Designing a minibinder against a bacterial DUF1828 domain-containing protein

Target sequence: MDRFLNLIKESFDGKIDIYPRREGLFQLILPVFYEDGDMVDVYIRQSPDNKEKIRISDCGMTLMRLSYTYDISSPSGEKIFETILSQNGTLNQDGNLYLESTPELIYQNIMQFIGCQQKICTMRL

Starting binder, 87 residues: SIEEEVKKLIKEAIEKLFEIGKEIYKEPESEEKKEKLERILEIARLLSIILEDPDGDFDLEEVAKIARKFLNGDDDKEILKALRKVV

Predicted complex (target, then binder):
Amino acid sequence: MDRFLNLIKESFDGKIDIYPRREGLFQLILPVFYEDGDMVDVYIRQSPDNKEKIRISDCGMTLMRLSYTYDISSPSGEKIFETILSQNGTLNQDGNLYLESTPELIYQNIMQFIGCQQKICTMRL
Amino acid sequence: SIEEEVKKLIKEAIEKLFEIGKEIYKEPESEEKKEKLERILEIARLLSIILEDPDGDFDLEEVAKIARKFLNGDDDKEILKALRKVV
């Protein structure tokens, strides 16, 4: 795991921090924010499905915050939401959004995940 | 199984947190509103960490107890304190 953390820091030219939340789970400190000014929720861990991969996830926070202002359960809301996930290679498990990445693609996939979160946040507009 | 019961309790708790957050969001802007939303979000985050980590070494009986207390209306400050000890 330390190798992955070092790779991520190097990929962002040292401009991000990585904060341990618990054993095996780390939060990325990124200058990207929800509409209320809170930093977006981006976490990494070793993938439970493949120890050679990194899981990037949001701990359910993107959907929870969207629910304050938008009815995702509507037929059109669900379709738009699923389209955004599909176009960004992002999966949804019980409201937790995630993406699996190899170490070599970690920068691109962190940025893709953040982009997906931002697209979902704009559904309320 | 205890794992499936805990998962069900967590999902129910998160659904309740969604509803509570929606109601708090409707309040006039204030520091109190912000603090209430932050607590609700942190509780949901901690529960989601448990839900997403099936191989985690969590005290599932304690998690179930906390989730049941939350569902029964216990104070969310005490729920958050208890969850921080488990997660």

The site on the target has a helical side, made up of M61, L63, M64, R65, S67, Y68 and T69, and a strand side, made up of R21, R22, L25, Y43, R45, S57 and N96. Loop residues C59, G60 and D94 complete it. The binder's first helix lies against the helical side, its second helix spans both sides, and its loop residues reach the target's R22 and R45.

All structures and effects described here come from computation, and none was measured in an experiment. Each step alters the parent sequence, meaning the best design so far, and is compared with it. Changes always refer to binder residues.

Step 1 makes E42F and D53E, and the pair is predicted to impair binding severely. In the parent, E42 on the second helix forms a salt bridge with the target's R21, and loop residue D53 pairs with the target's R22 and R45. The variant cannot be placed on the target with confidence, so there are no new contacts to interpret. The starting sequence remains the parent.

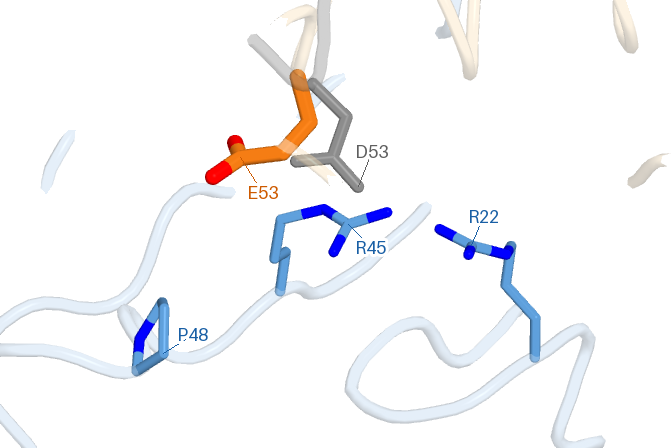
D53E near target R22, R45 and P48, with the old side chain in gray, the new one in orange and target residues in blue. In every panel, a dashed line is a polar contact in that particular model; the text counts only contacts that most of the models share.

Step 2, K11R with F58L, gives a poorer predicted binder. On the first helix, arginine keeps the salt bridge to target D94 but lacks the lysine's packing against it. In the loop, leucine still rests on target R22, though with less surface to offer than an aromatic ring. Looser packing at either spot could be responsible, and both changes are dropped.

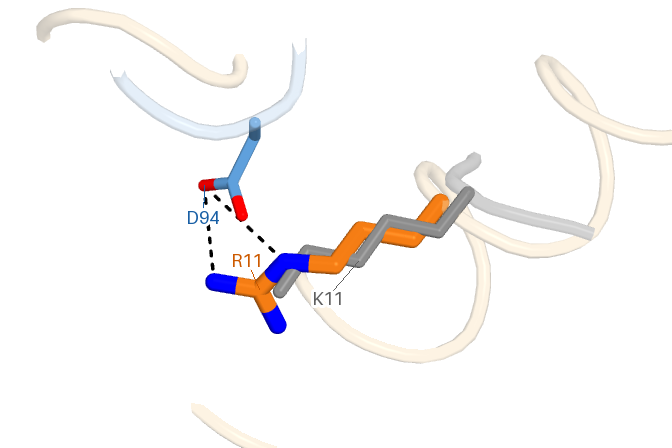
K11R beside target D94.

In step 3, E52N and V87Y are predicted to impair binding. E52, late in the second helix, hydrogen-bonds to target S57, whereas the shorter asparagine lies against target N96 instead. The terminal V87 has a backbone hydrogen bond to target R22, while tyrosine packs against target R21 and R22 and hydrogen-bonds to R21. These additions apparently do not cover the losses, and the parent stands.

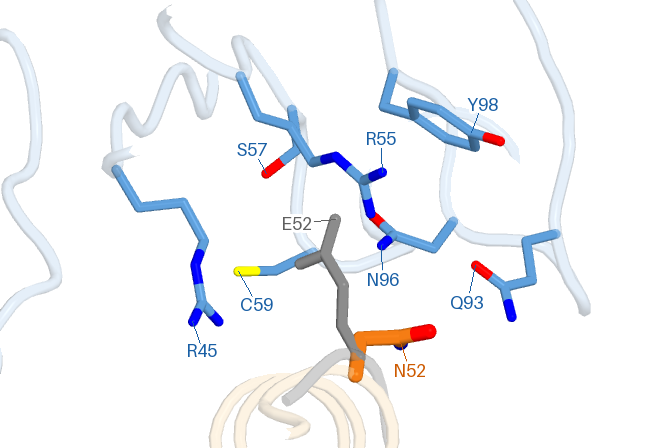
E52N with target R45, S57, N96 and their neighbours.

Step 4 introduces F18Y and E23K, which are predicted to improve binding. F18 on the first helix sits against target L63, M64 and S67. Tyrosine preserves that packing and adds a hydrogen bond to the backbone of M64, as its hydroxyl allows. Position 23 has no lasting contact with the target as either residue. The tyrosine is the more evident explanation, although the charge reversal may contribute. Both changes enter the parent sequence.

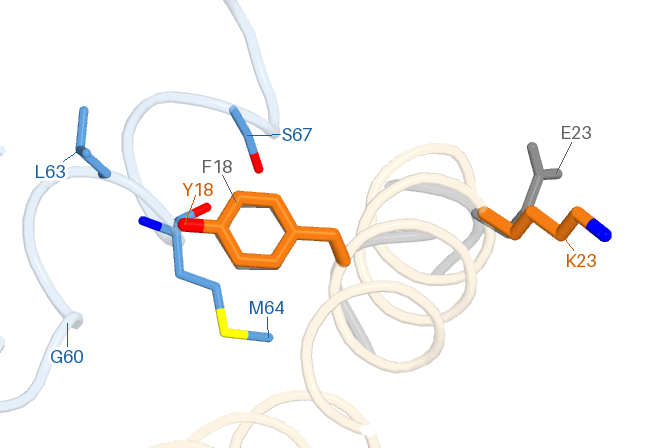
F18Y and E23K, shown with target G60, L63, M64 and S67.

With G21A and S48N, step 5 yields a better predicted binder. S48 on the second helix packs against target C59 and hydrogen-bonds to its backbone and to target N96. Asparagine does all of this and also packs against N96. Alanine at 21 only grazes target M64 and Y68, but it generally suits a helix better than glycine. A closer fit, a steadier first helix or both may account for the gain, and the pair is carried forward.

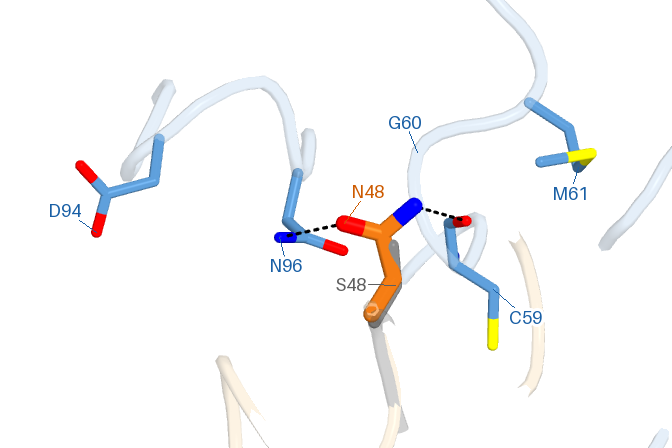
S48N among target C59, G60, M61, D94 and N96.

Step 6 tries N48F and D55Y, leaving predicted binding essentially unchanged. Phenylalanine gives up the asparagine's hydrogen bonds but spreads over target C59, G60, G95 and N96. Loop residue D55 only brushes target P48, while tyrosine packs against it and hydrogen-bonds to target S47 and D49. Elsewhere, the binder's Y18 loses its hydrogen bond. Gains and losses seem to cancel, so the parent is retained.

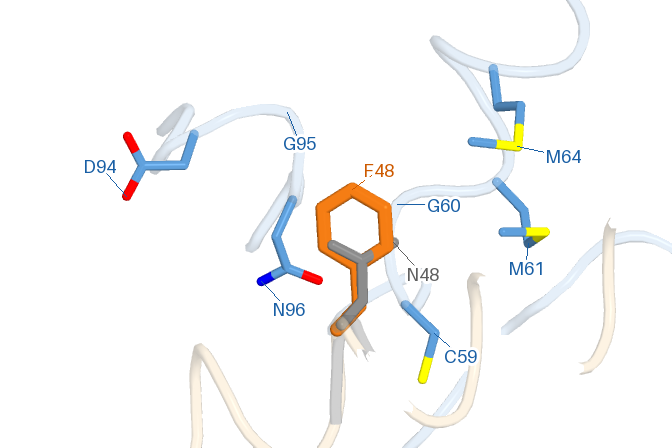
N48F with target C59, G60, G95, N96 and nearby residues.

Step 7 pairs N48F with E42F, and predicted binding again stays about level. The ring at 48 covers the same patch, while F42 gives up the salt bridge to target R21 and finds no stable contact. The binder's E52 gains a salt bridge to target R45 and a hydrogen bond to N96. The R21 bridge thus looks dispensable in this setting, which casts some suspicion on D53E in step 1. Neither change is adopted.

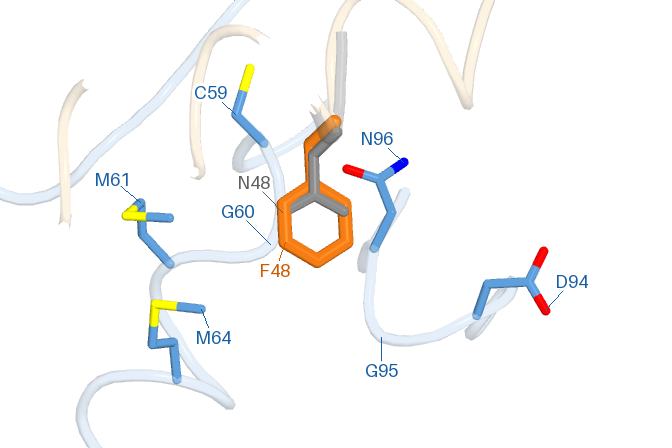
N48F against the target surface around C59, G60, G95 and N96.

Step 8 combines K22V and E52N and produces a much poorer predicted binder. K22 on the first helix packs against target Y68, which the short valine scarcely reaches. E52 makes only glancing contacts in this parent, and asparagine gains packing and a hydrogen bond with target N96. Weaker coverage of Y68 is a plausible cause, but E52N also removes a negative charge near target arginines and was part of the setback in step 3. The pair is discarded.

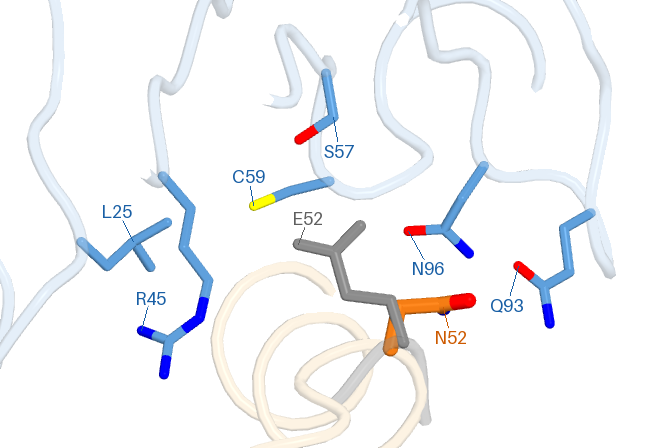
E52N with target L25, R45, S57, C59, Q93 and N96.

E42L and L46I, in step 9, are predicted to impair binding sharply. The salt bridge from E42 to target R21 disappears, as does the faint contact between L46 and that arginine. Since step 7 tolerates losing the bridge, the contacts do not explain so large a drop. The β-branched isoleucine may fit the second helix less well. The parent is unchanged.

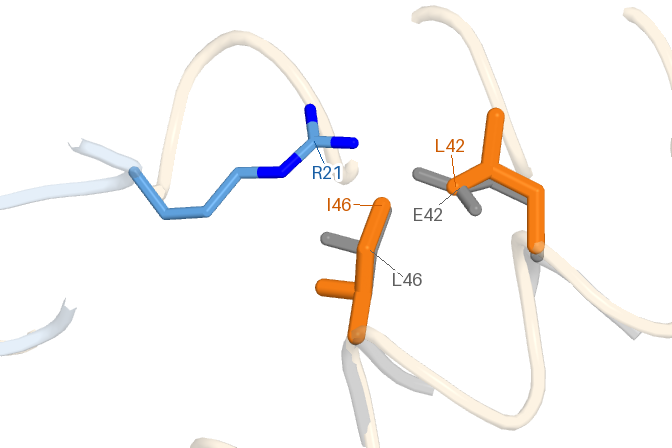
E42L and L46I near target R21.

Step 10 makes L37V and R45K, and the result is a far poorer predicted binder. Both positions are on the second helix. Valine still packs against target Y68. The binder's R45 forms a salt bridge with target D41 and lies on C59 and M61, uncomfortably near the like charge of target R65. Lysine keeps the bridge and the M61 contact and engages target Y43. The local contacts look reasonable, so the cost may lie in the first helix, where K11, Y18 and K22 all lose interactions. Neither change is kept.

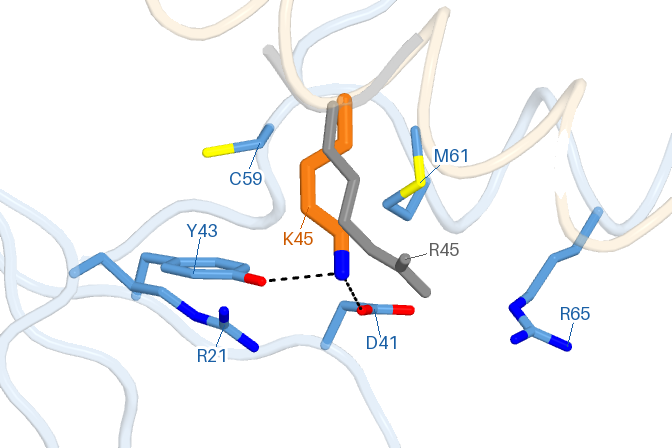
R45K with target R21, D41, Y43, C59, M61 and R65.

In step 11, L37N with L41I is predicted to impair binding greatly. The parent's L37 packs against target Y68, and its L41, a turn further along, against target M61 and M64. Both replacements make only marginal contact. The binder's Y18 also slips off target L63 and S67, and its hydrogen bond moves from M64 to G60. Poorer packing on the target's helical side is the likely reason, and the parent stays.

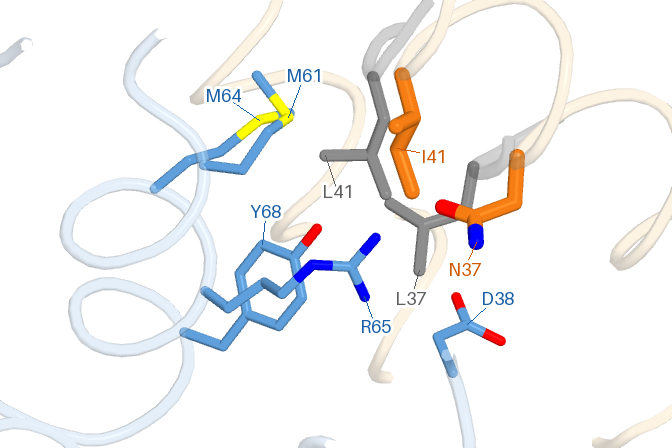
L41I and L37N facing target D38, M61, M64, R65 and Y68.

Step 12 brings in I40M and V87D, giving a poorer predicted binder. Methionine on the second helix grazes target M64 just as isoleucine does. At the terminus, aspartate replaces a backbone hydrogen bond to target R22 with a salt bridge. That looks favorable, so the contacts leave the result unexplained. Both changes are set aside.

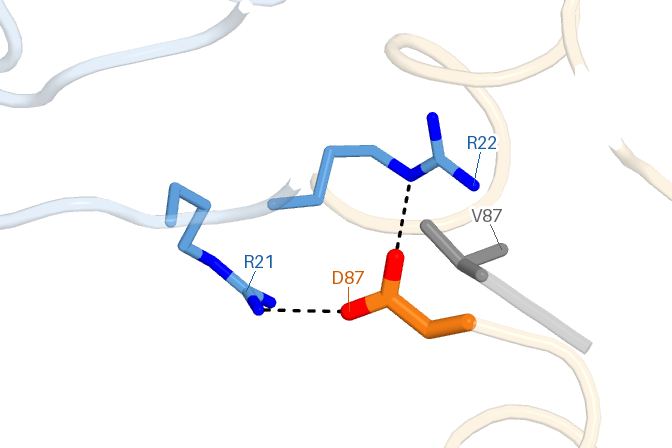
V87D beside target R21 and R22.

L17W and D53Q follow in step 13 and are predicted to impair binding heavily. Tryptophan on the first helix packs against target M64 and Y68, where leucine hardly reaches M64. Glutamine hydrogen-bonds to target R22 but cannot reproduce the salt bridge from D53 to target R45, and the binder's K11 loses target D94. The bulky ring may displace the helix. Together with step 1, the result also suggests that position 53 prefers a short acid. The parent is kept.

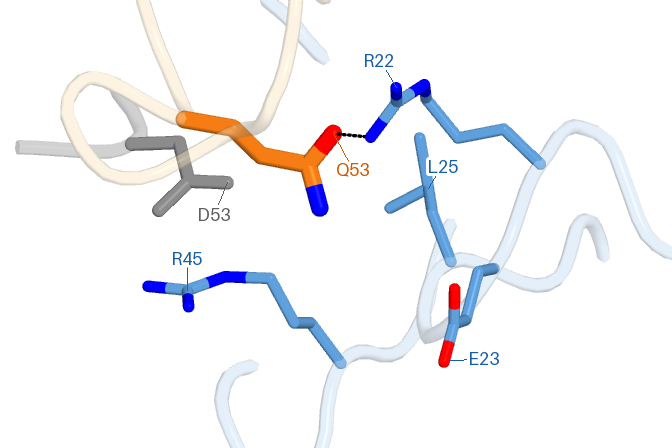
D53Q with target R22, E23, L25 and R45.

Step 14, A21L plus L41V, gives a much poorer predicted binder. In the parent, A21 lies just within reach of target M64 and Y68, and L41 packs against target M61 and M64. No reliable arrangement of the complex emerges for the variant. Crowding at 21 or lost reach at 41 is conceivable, but there are no contacts to check this against. Neither change survives.

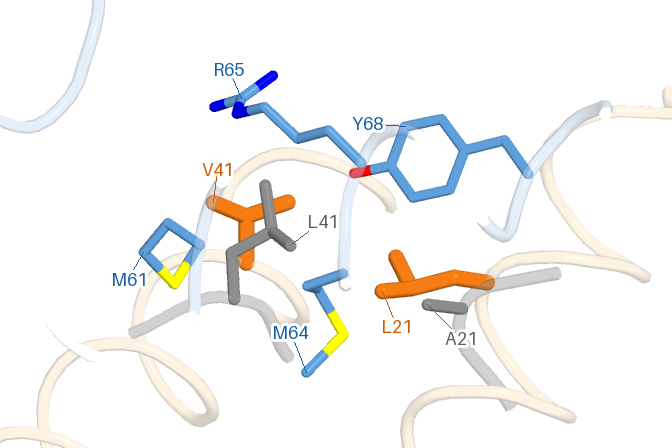
L41V and A21L with target M61, M64, R65 and Y68.

Step 15 applies R39Y and R45A, which are predicted to impair binding substantially. Position 39 on the second helix makes no consistent target contact before or after. Alanine at 45 removes the repulsion with target R65, but also the bridge to target D41 and the packing on C59, leaving only M61. The binder's Y18 loses its hydrogen bond and part of its packing, so the damage may extend beyond the changed positions. The parent stands.

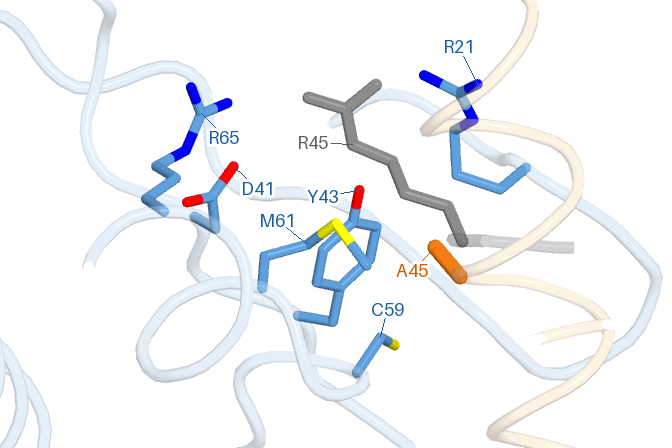
R45A among target R21, D41, Y43, C59, M61 and R65.

With L37A and R45L, step 16 arrives at a far poorer predicted binder. Alanine at 37 still contacts target Y68 and adds a backbone hydrogen bond to it. Leucine at 45 packs against target Y43, C59 and M61 but cannot pair with D41. The first helix gains some packing, while Y18 loses its hydrogen bond and K22 leaves target Y68. These mixed shifts do not single out a cause, and the pair is dropped.

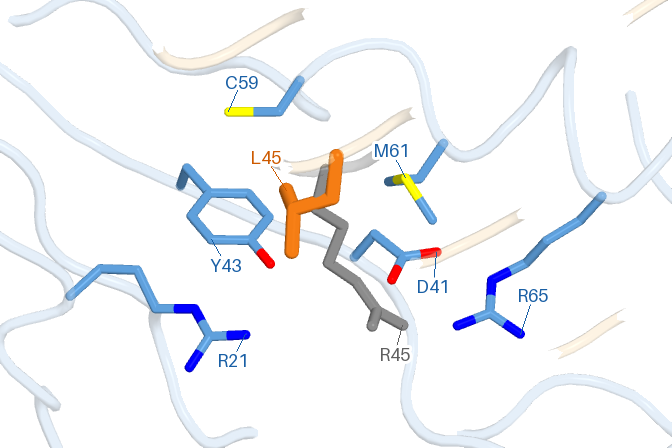
R45L with target D41, Y43, C59, M61 and their neighbours.

In step 17, Y25V and R45M are predicted to impair binding by a wide margin. Y25 on the first helix covers target Y68 and T69, but valine reaches only Y68. Methionine packs against target Y43 and M61, giving up D41 and C59, and the binder's Y18 again loses its hydrogen bond. A smaller footprint on the helical side could matter as much as the change at 45. The parent is retained.

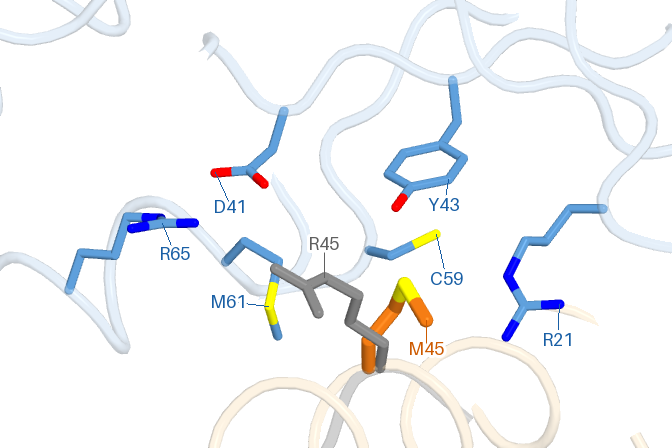
R45M near target R21, D41, Y43, C59, M61 and R65.

Step 18 makes the conservative changes I40L and L46I and gives a poorer predicted binder. Position 40 loses its faint contact with target M64, position 46 still only skims target R21, and the binder's L37 comes off target Y68. With L46I also present in step 9, these marginal positions may matter through the seating of the second helix. Both changes are discarded.

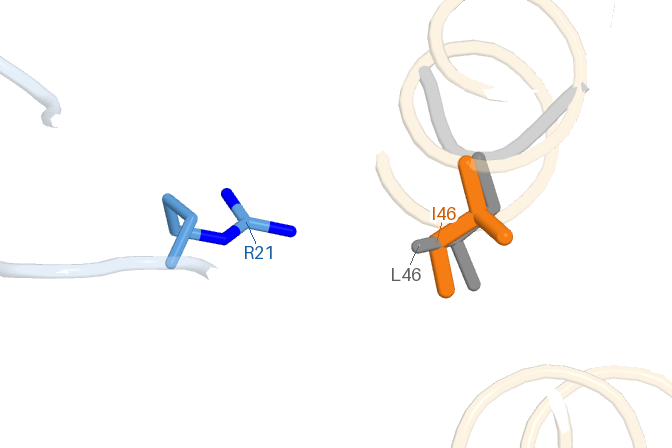
L46I next to target R21.

Step 19 joins L41E with R45T, and the pair is predicted to improve binding. Glutamate gives up the leucine's contact with target M61 but still packs against M64, and it adds a salt bridge to target R65 and a hydrogen bond to Y68. Threonine at 45 lies on target C59, with neither the bridge to D41 nor the repulsion from R65. The binder's A21 now packs against target Y68, and K22 against S67. The likely explanation is that target R65 faces an opposite charge in place of a like one. Removing the binder's arginine does not suffice in the other pairings, so the two changes may depend on each other. Both are carried forward.

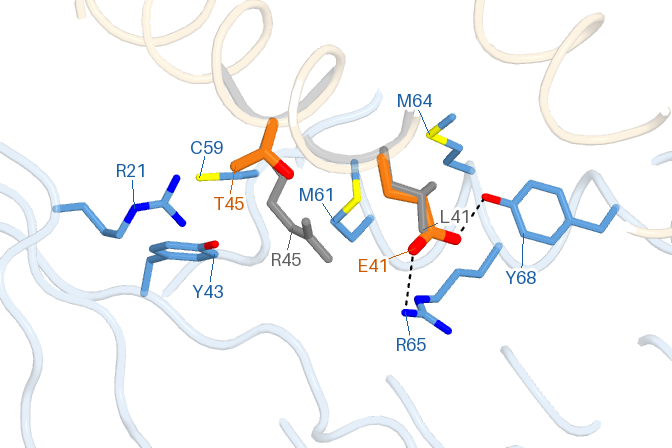
R45T and L41E with target C59, M61, M64, R65, Y68 and nearby residues.

This design is the best overall. It carries F18Y, G21A, E23K, L41E, R45T and S48N, has a confidently modelled interface, and is a far better predicted binder than the starting design.

Final binder: SIEEEVKKLIKEAIEKLYEIAKKIYKEPESEEKKEKLERIEEIATLLNIILEDPDGDFDLEEVAKIARKFLNGDDDKEILKALRKVV

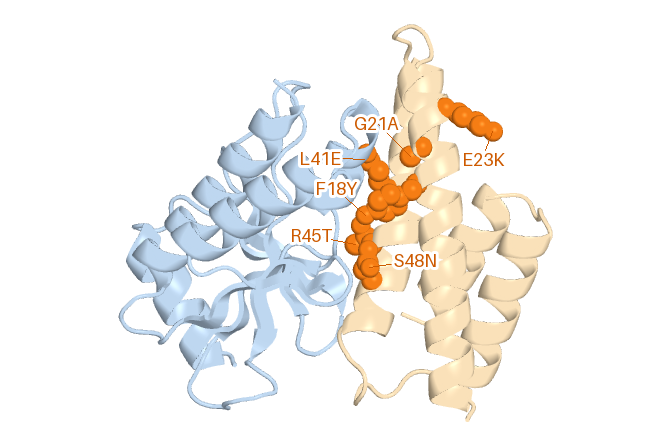
The whole final complex, with the target in pale blue, the binder in pale orange and the side chains that differ from the start as orange spheres.

The predictions favor a binder that covers the target's helical side closely. That means tyrosine at 18 to pack against target L63, M64 and S67 and reach the M64 backbone, small alanines at 21 and 44, and K22, Y25 and L37 around target Y68. Opposite target R65 and C59, they favor glutamate at 41 together with threonine at 45. Position 48 suits asparagine, which bonds to the target's C59 backbone and lies against N96, although phenylalanine appears tolerated.

Around the edges, the favored designs keep K11 against target D94, I49 against target L25, F58 against target R22, glutamate at 52, and aspartate at 53 for target R22 and R45. The bridge from E42 to target R21 seems less essential. The predictions argue against shrinking 22, 25 or 37, adding bulk at 17 or 21, placing β-branched residues at 41 or 46, and replacing D53 or V87. Because every change comes paired with another, these are leanings and not isolated effects, and extra contacts alone do not reliably give a better predicted binder.